Side-chain requirements of a minibinder against a YPL225W-related protein

A binder for this site must cover exposed aliphatic and aromatic side chains while accommodating the glutamates among them, whose charges are costly to remove from water. The target is a Saccharomycetales protein related to the UPF0368 protein YPL225W, and the sequence used may be a single domain of it. Every structure and binding outcome described here is computed, and none is measured.

Target sequence: MSVVPSTNTSKKFEAENAENLEAIEQQFAVEAVENLETHWELLASIPGSQLKLTSQDEEIFSTFIACFPEFTKEKLMKFDDMDLKNEKDKARWRDWSKNFEDVIYDYNFGCMLRKNSNEPYLEKNTVFSFRLQFYAIEIARNKLGLNDWVYEKFNA

Starting binder sequence: RRRRVHLTLSFIEHIVRQIVDYIREKYFGDDDSGFSEEEIEEILESLFEKLLEVLLEYVRRKEEEERQ

Predicted complex (target, then binder):
Amino acid sequence: MSVVPSTNTSKKFEAENAENLEAIEQQFAVEAVENLETHWELLASIPGSQLKLTSQDEEIFSTFIACFPEFTKEKLMKFDDMDLKNEKDKARWRDWSKNFEDVIYDYNFGCMLRKNSNEPYLEKNTVFSFRLQFYAIEIARNKLGLNDWVYEKFNA
Amino acid sequence: RRRRVHLTLSFIEHIVRQIVDYIREKYFGDDDSGFSEEEIEEILESLFEKLLEVLLEYVRRKEEEERQ
């Protein structure tokens, strides 16, 4: 007796798609955790204001500030979940991201991001984002000195 | 002095929940996904358990490497 998946409409998103999804999401999850660990170690080892995250940091910073003026220093210091998950802002993030699709290879990778830059990676201070959002926010935090406390904490 | 992120079980579960929520929105956010609500829940529960297992093994392996 062969085990053949049902062909009804509820099964169109089938075993092949689920299998591909599972494999991709396993790697996605590990890479998101690797990134948060690597980022934290970098902040502990190099003052944020001296840290480069990409080859495109200056372009990312200048265009991000221009396209998202609501991310003031206060908002960059601490934002809430809706500042990133807002439906009306999804199109704006998508359009801005197109500027970097060909130059930032991991622009659409999954990534974990701190909400409050004055706190470490903790369960209640961590939300999912895309890698380019992470770069935008963390590069700006670096340039404004908002991450320097991490280096000072571990090197005082 | 500890420089590492402390990945407690609850923190790892939070990370997995965030990823599963993203997947739910991406693949099952529309009414015509072709799956019943019950089927979607079963798929996402299975994914949650698998991702949790993967991340716990990753953390366990990293801790073993650091003991050497």
């Amino acid at each position: 007796m062969s085990v053949v998946p049902s062909t009804n409409t509820s099964k169109k998103f089938e075993a092949e798609n689920a299998e591909n999804l599972e494999a991709i999401e396993q790697q996605f999850a590990v890479e998101a955790v690797e990134n948060l660990e690597t980022h934290w170690e970098l902040l502990a080892s190099i003052p944020g204001s001296q840290l480069k995250l990409t080859s495109q940091d200056e372009e990312i910073f200048s265009t991000f500030i221009a396209c998202f003026p609501e991310f003031t220093k206060e908002k960059l210091m601490k934002f809430d979940d809706m500042d990133l998950k807002n439906e009306k802002d999804k199109a704006r993030w998508r359009d801005w991201s197109k500027n970097f699709e060909d130059v930032i290879y991991d622009y659409n990778f999954g990534c974990m991001l701190r909400k409050n830059s004055n706190e470490p990676y903790l369960e209640k201070n961590t939300v999912f984002s895309f890698r380019l959002q992470f770069y935008a926010i963390e590069i700006a935090r670096n340039k404004l000195g908002l991450n320097d406390w991490v280096y000072e904490k571990f090197n005082a | 002095r500890r420089r590492r992120v402390h990945l407690t079980l609850s923190f790892i579960e939070h990370i997995v929940r965030q990823i599963v929520d993203y997947i739910r929105e991406k693949y099952f956010g529309d009414d015509d996904s072709g799956f019943s609500e019950e089927e979607i829940e079963e798929i996402l529960e299975s994914l949650f358990e698998k991702l949790l297992e993967v991340l716990l093994e990753y953390v366990r392996r990293k801790e073993e490497e650091e003991r050497q």

The 68-residue binder has two helices. In the first, F11 lies against target Y121, L122, E123 and T126, while I15, Q18, I19 and Y22 cover a patch that includes target A29, M112 and F128. The second follows the target helix from E25 to E37, and the binder's N-terminal loop reaches target W40 and F154. Each variant is made from, and compared with, the best design so far, called the template. Mutations always refer to the binder.

1. I19L/E41D is predicted to improve binding. In the first helix, I19 touches target F28 and A29, whereas leucine keeps A29 and reaches target M112 and F128. Moving the branch point away from the backbone may suit this hydrophobic patch. Binder position 41 has no lasting contact in either form, so I19L is the likelier cause, although it is not tested alone. This variant becomes the template.

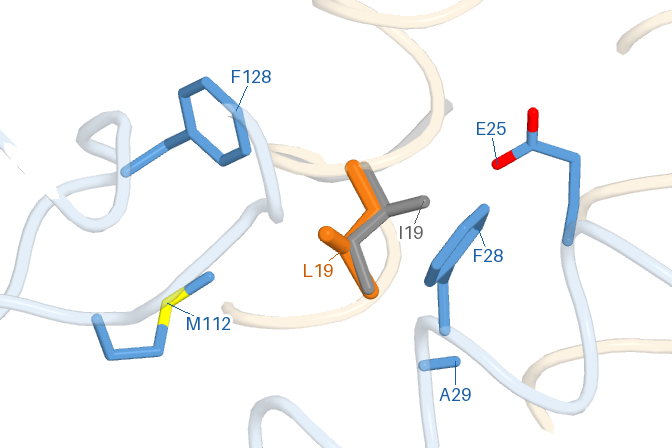
I19L beside target F28, A29, M112 and F128, with the old side chain gray, the new one orange and target residues blue. In every panel, a dashed line is a polar contact in that particular model; the text counts only contacts that most of the models share.

2. F11Y/L19V/Y58H is less likely to bind, by the model. Y11 keeps the phenylalanine's contacts and adds a hydrogen bond to target T126, but V19 only grazes the hydrophobic patch. In the second helix, H58 loses target V33 and hydrogen-bonds to E34 in place of E37. The lost nonpolar packing plausibly outweighs the polar gains.

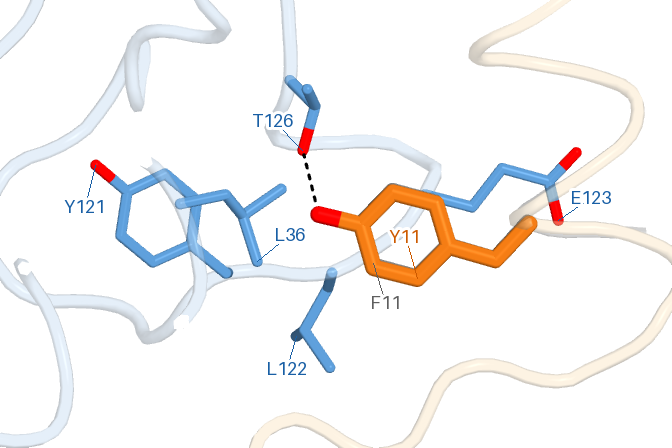
F11Y among target Y121, L122, E123 and T126.

3. F11I/I15M/F35M is predicted to impair binding severely. Without the aromatic ring, position 11 loses target Y121 and T126. M15 keeps target M112 but exchanges V33 for L36, and the loop residue M35 scarcely reaches target F13. Any of the three could contribute, and the template is unchanged.

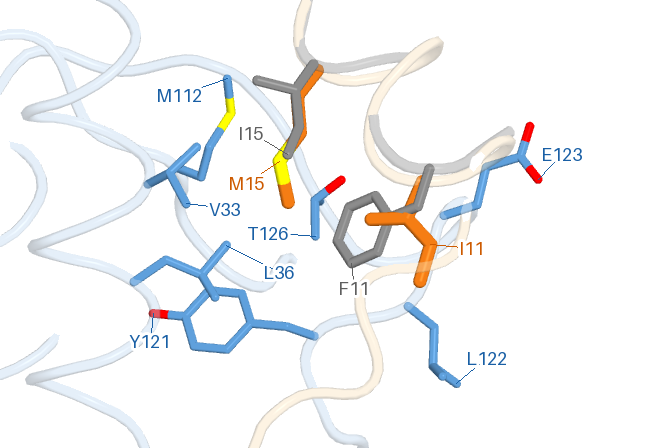
F11I and I15M with target V33, L36, M112, Y121 and T126.

4. Y27R/F28E leaves predicted binding about the same and is not kept. Arginine gives up the tyrosine's packing against target F13 and its hydrogen bond to target E25, and only brushes L21. Binder position 28 has no stable partner before or after. These positions late in the first helix seem tolerant, though new contacts from binder L19 and Y22 to target F28 may compensate.

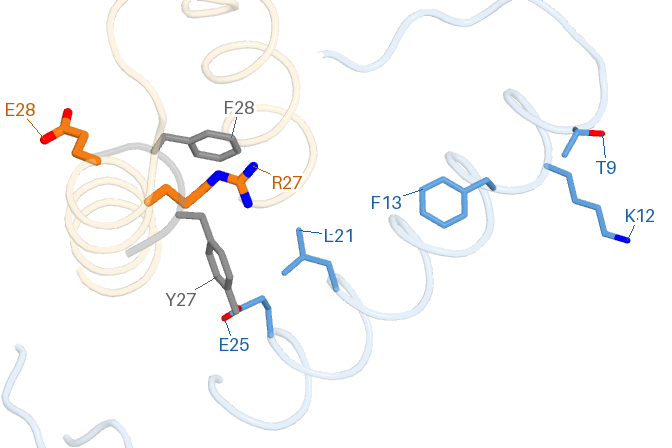
Y27R and F28E near target F13, L21 and E25.

5. With D30N/V54L/K62H, the design is far less likely to bind, by the model. L54 adds target V30 to the valine's contact with Q26, while binder K50 leaves that glutamine. H62 loses a marginal contact with target E37, and binder position 30 stays unengaged. Leucine may crowd the facing helices, but the contacts do not account for so large an effect.

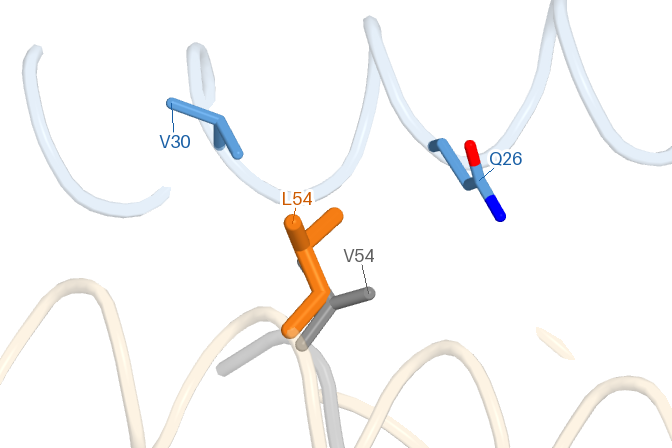
V54L facing target Q26 and V30.

6. K50R/L51H/L55I is predicted to impair binding. R50 moves from target Q26 to a salt bridge with E22, and H51 gains packing and a hydrogen bond to the backbone of target E25. I55 retains target A29 and V33 but loses V30. The new polar interactions may fail to repay the desolvation of histidine and the reduced coverage at position 55.

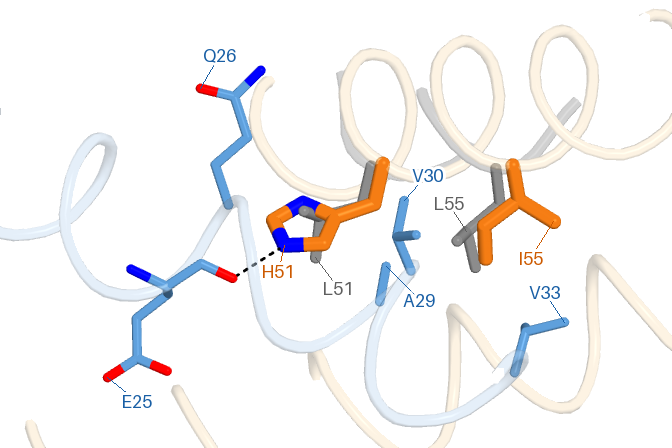
L51H and L55I along target E25, Q26, A29, V30 and V33.

7. For L7K/L19A/F35Y, the model makes binding much less likely. In the binder's loops, K7 forms a salt bridge with target E37 and Y35 a hydrogen bond to the backbone of target E14. However, A19 loses target A29 and M112, the binder shifts, and its I15, Y22 and I23 each lose a contact. Loop interactions appear to be poor compensation for an underfilled centre.

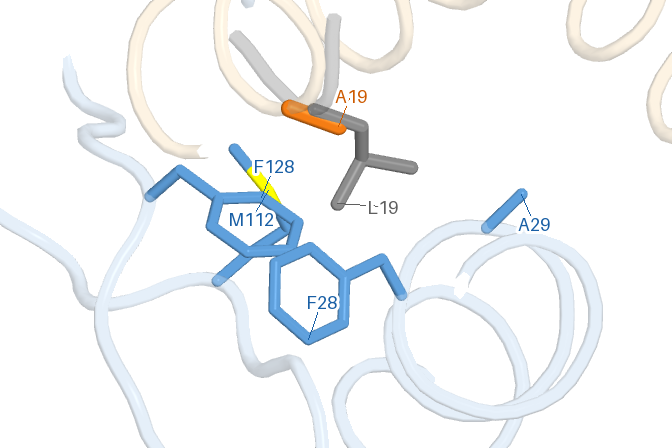
L19A with target F28, A29, M112 and F128.

8. R3A/H14D makes no appreciable difference to predicted binding, and the template stands. A3 retains target F154 but loses hydrogen bonds to W40 and A44. D14 loses the histidine's hydrogen bonds to the backbone of target E123 and T126, and brings a like charge near E123. The contacts do not readily explain this tolerance, though binder Q18 takes up a bond to the target T126 backbone.

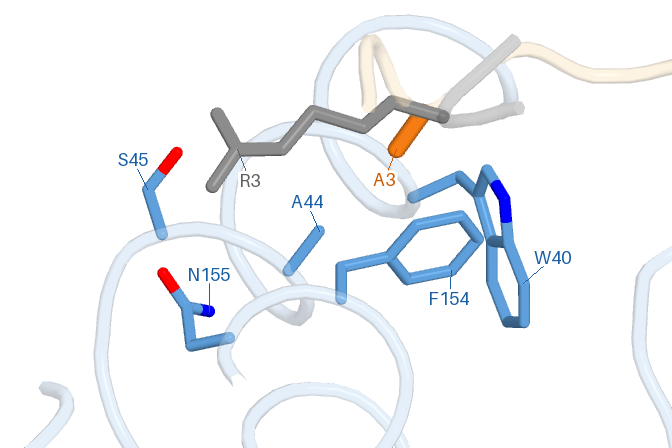
R3A near target W40, A44 and F154.

9. R3Q/F28L/L51M is less likely to bind, by the model. Q3 preserves the backbone hydrogen bond to target W40, and binder position 28 remains without a firm contact. M51 leaves target Q26 for E25 and A29, while binder I23 and Y27 lose packing against target E25 and L21, respectively. The longer methionine may disturb these neighbours, although its effect is not isolated.

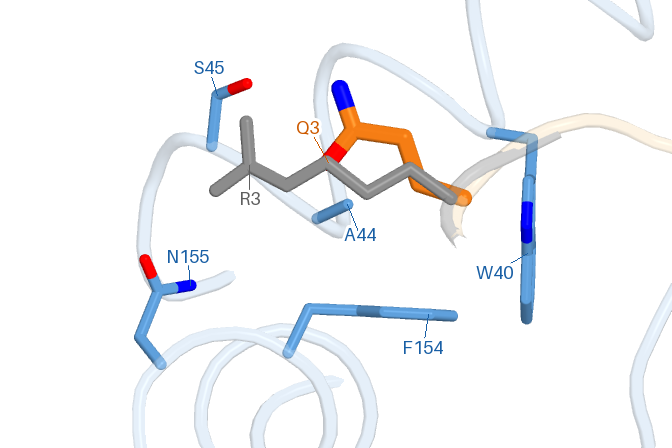
R3Q near target W40, A44 and F154.

10. Y22W/L51V is predicted to impair binding greatly. Tryptophan adds target F28 to the tyrosine's partners, F128 and F130, and V51 still meets target Q26. Elsewhere, binder I15 loses target V33 and binder L19 loses target M112. The bulkier ring, the shorter valine or both may unsettle the central packing.

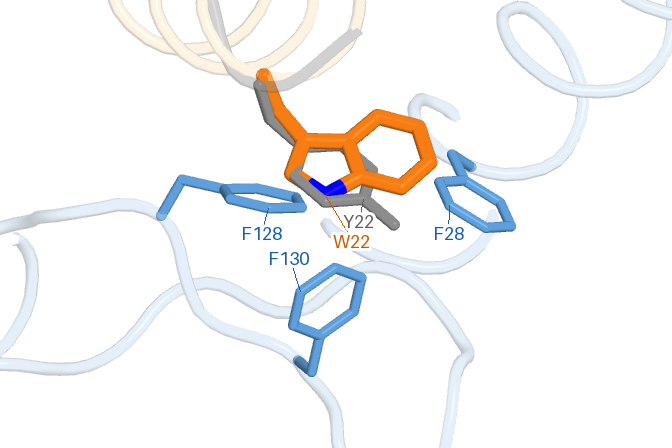
Y22W against target F28, F128 and F130.

11. By the model, I23V/K62F makes binding less likely. V23 contacts target E25 as isoleucine does, and F62 lies against target E37, which lysine only just reaches. No contact is clearly lost. One possible cost is the replacement of a positive charge by a nonpolar ring beside a carboxylate.

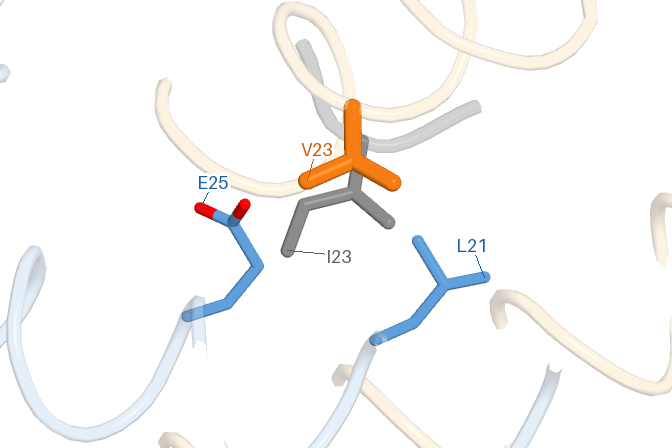
I23V beside target L21 and E25.

12. Y22N/F28W/D32S is predicted to improve binding. N22 keeps target F128 but gives up F130, W28 makes a glancing contact with target L21, and binder loop position 32 remains unengaged. A smaller residue at 22 might let the helix settle more comfortably, but the contacts offer no clear explanation and no mutation can be credited alone. All three are carried into the new template.

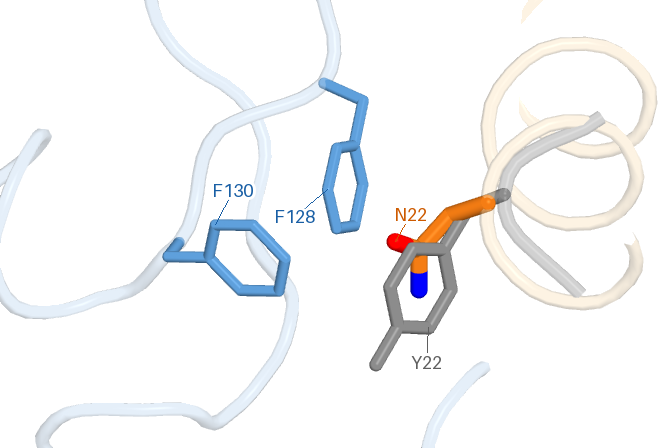
Y22N with target F128 and F130.

13. N22S/K50E/L55G is far less likely to bind than this template, by the model. S22 still touches target F128, but E50 leaves target Q26 and approaches the like charge of E22. Glycine removes the leucine's packing against target A29, V30 and V33, and the binder shifts. Repulsion, lost hydrophobic surface and a less stable helix may all contribute.

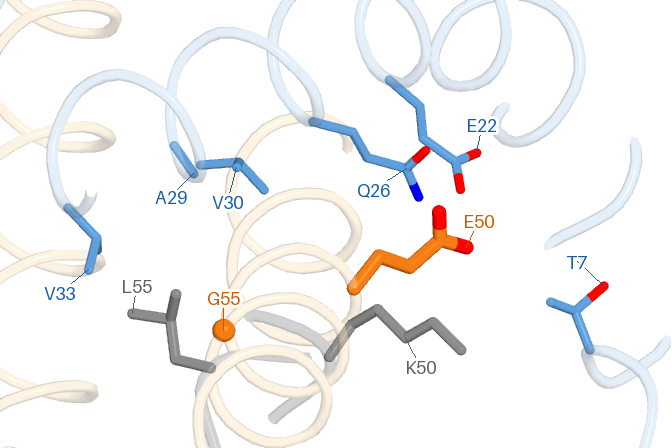
K50E and L55G with target E22, Q26, A29, V30 and V33.

14. L19M/K26P is predicted to impair binding sharply. Methionine contacts target F28 and A29, abandoning M112 and F128. P26 removes the lysine's salt bridge with target E25 and, lacking an amide hydrogen, may distort the first helix. The two effects cannot be separated here.

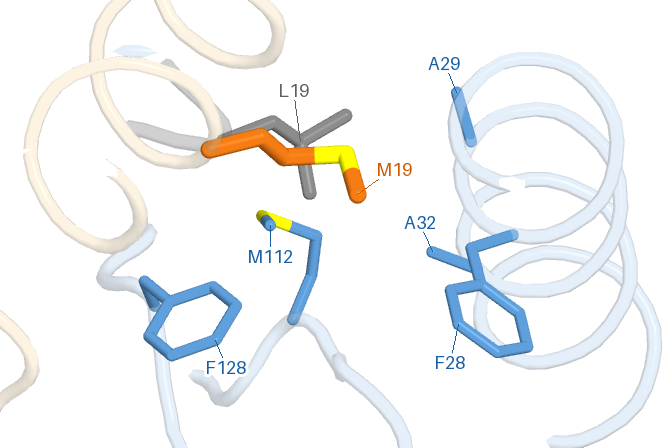
L19M among target F28, A29, M112 and F128.

15. E39Q/Y58R is about as likely to bind as the template, by the model, and is not adopted. Y58 rests on target V30, V33, E34 and E37 and hydrogen-bonds to the last, whereas arginine forms a salt bridge with E37. Q39 hardly reaches target E14. Charge pairing seems able to replace aromatic packing at this acidic edge.

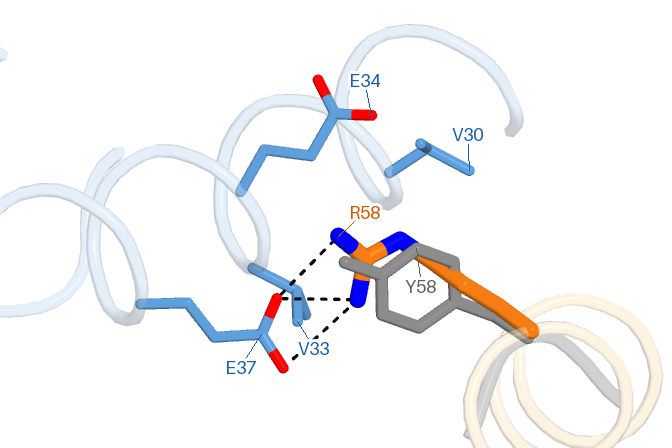
Y58R facing target V30, V33, E34 and E37.

16. With R3V/I23A/Y58R, predicted binding is essentially unchanged, so the template remains. V3 exchanges the arginine's polar interactions with target W40, E41 and S45 for packing against E41 and A44, while keeping F154. A23 largely withdraws from target E25, and R58 again pairs with target E37. Neither binder R3 nor I23 appears indispensable in this combination.

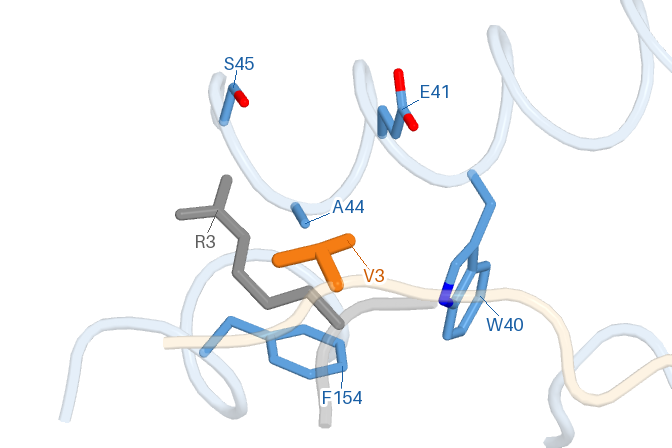
R3V with target W40, E41, A44, S45 and F154.

17. R2K/R3S/Y58R is predicted neither to improve nor to impair binding appreciably, and is set aside. Binder position 2 skims target F154 in both forms. S3 loses target E41 and S45 but keeps F154 and the backbone hydrogen bond to W40. R58 pairs with both target E34 and E37, with no net benefit, perhaps because water competes for exposed charges.

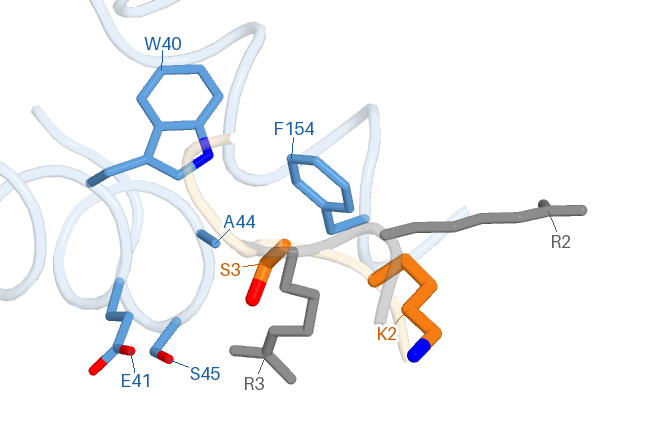
R3S and R2K near target W40, E41, S45 and F154.

18. E49D/E53V/Y58R leaves the modelled likelihood of binding level and is not carried forward. Binder positions 49 and 53 have no persistent target contact before or after. R58 forms its salt bridge with target E37, and binder K50 trades target Q26 for a salt bridge with E22. The result supports the inference that arginine and tyrosine serve similarly at 58.

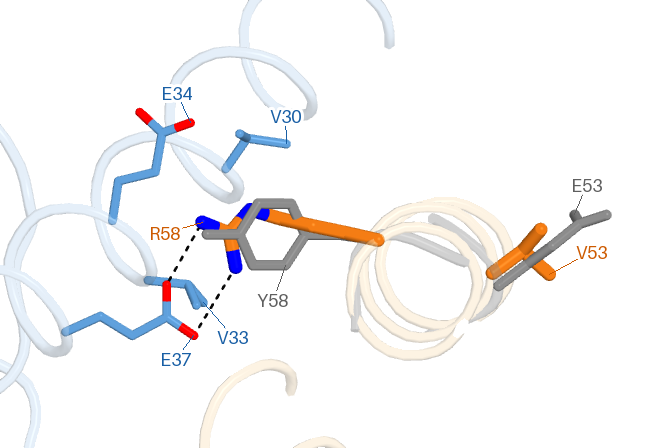
Y58R and E53V with target V30, V33, E34 and E37.

The best design overall is variant 12, which carries I19L/Y22N/F28W/D32S/E41D relative to the start. By the model it is far more likely to bind than the starting design, and its interface is predicted with confidence.

Final binder sequence: RRRRVHLTLSFIEHIVRQLVDNIREKYWGDDSSGFSEEEIDEILESLFEKLLEVLLEYVRRKEEEERQ

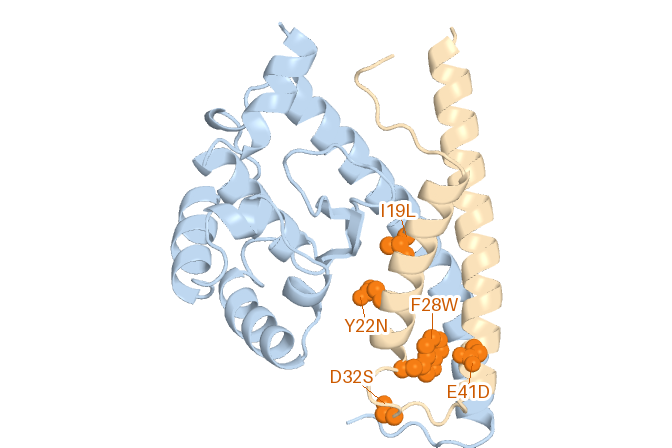
The final complex, with the target pale blue, the binder pale orange and side chains that differ from the start as orange spheres.

Because mutations come in groups, the preferences of this target are inferred. The predictions favor a closely fitted hydrophobic centre, with leucine at binder position 19 against target A29, M112 and F128, isoleucine at 15 against target V33 and M112, and phenylalanine at 11 against the target loop around Y121. On the binder's second helix they favor L51, V54 and L55, which cover the target from Q26 to V33. Asparagine at 22, together with tryptophan at 28 and serine at 32, is preferred to the starting residues.

Around this centre, the predictions favor partners for the glutamates: binder K26 for target E25, and tyrosine or arginine at 58 for target E37. Binder position 3 accepts several small residues, and positions 14 and 27 also appear tolerant. The predictions argue against shrinking or lengthening L19, adding bulk at 22 or 54, placing an acid at 50, and introducing glycine or proline into the contacting helices. Extra hydrogen bonds and salt bridges at the periphery are not expected to make up for poorer packing at the centre.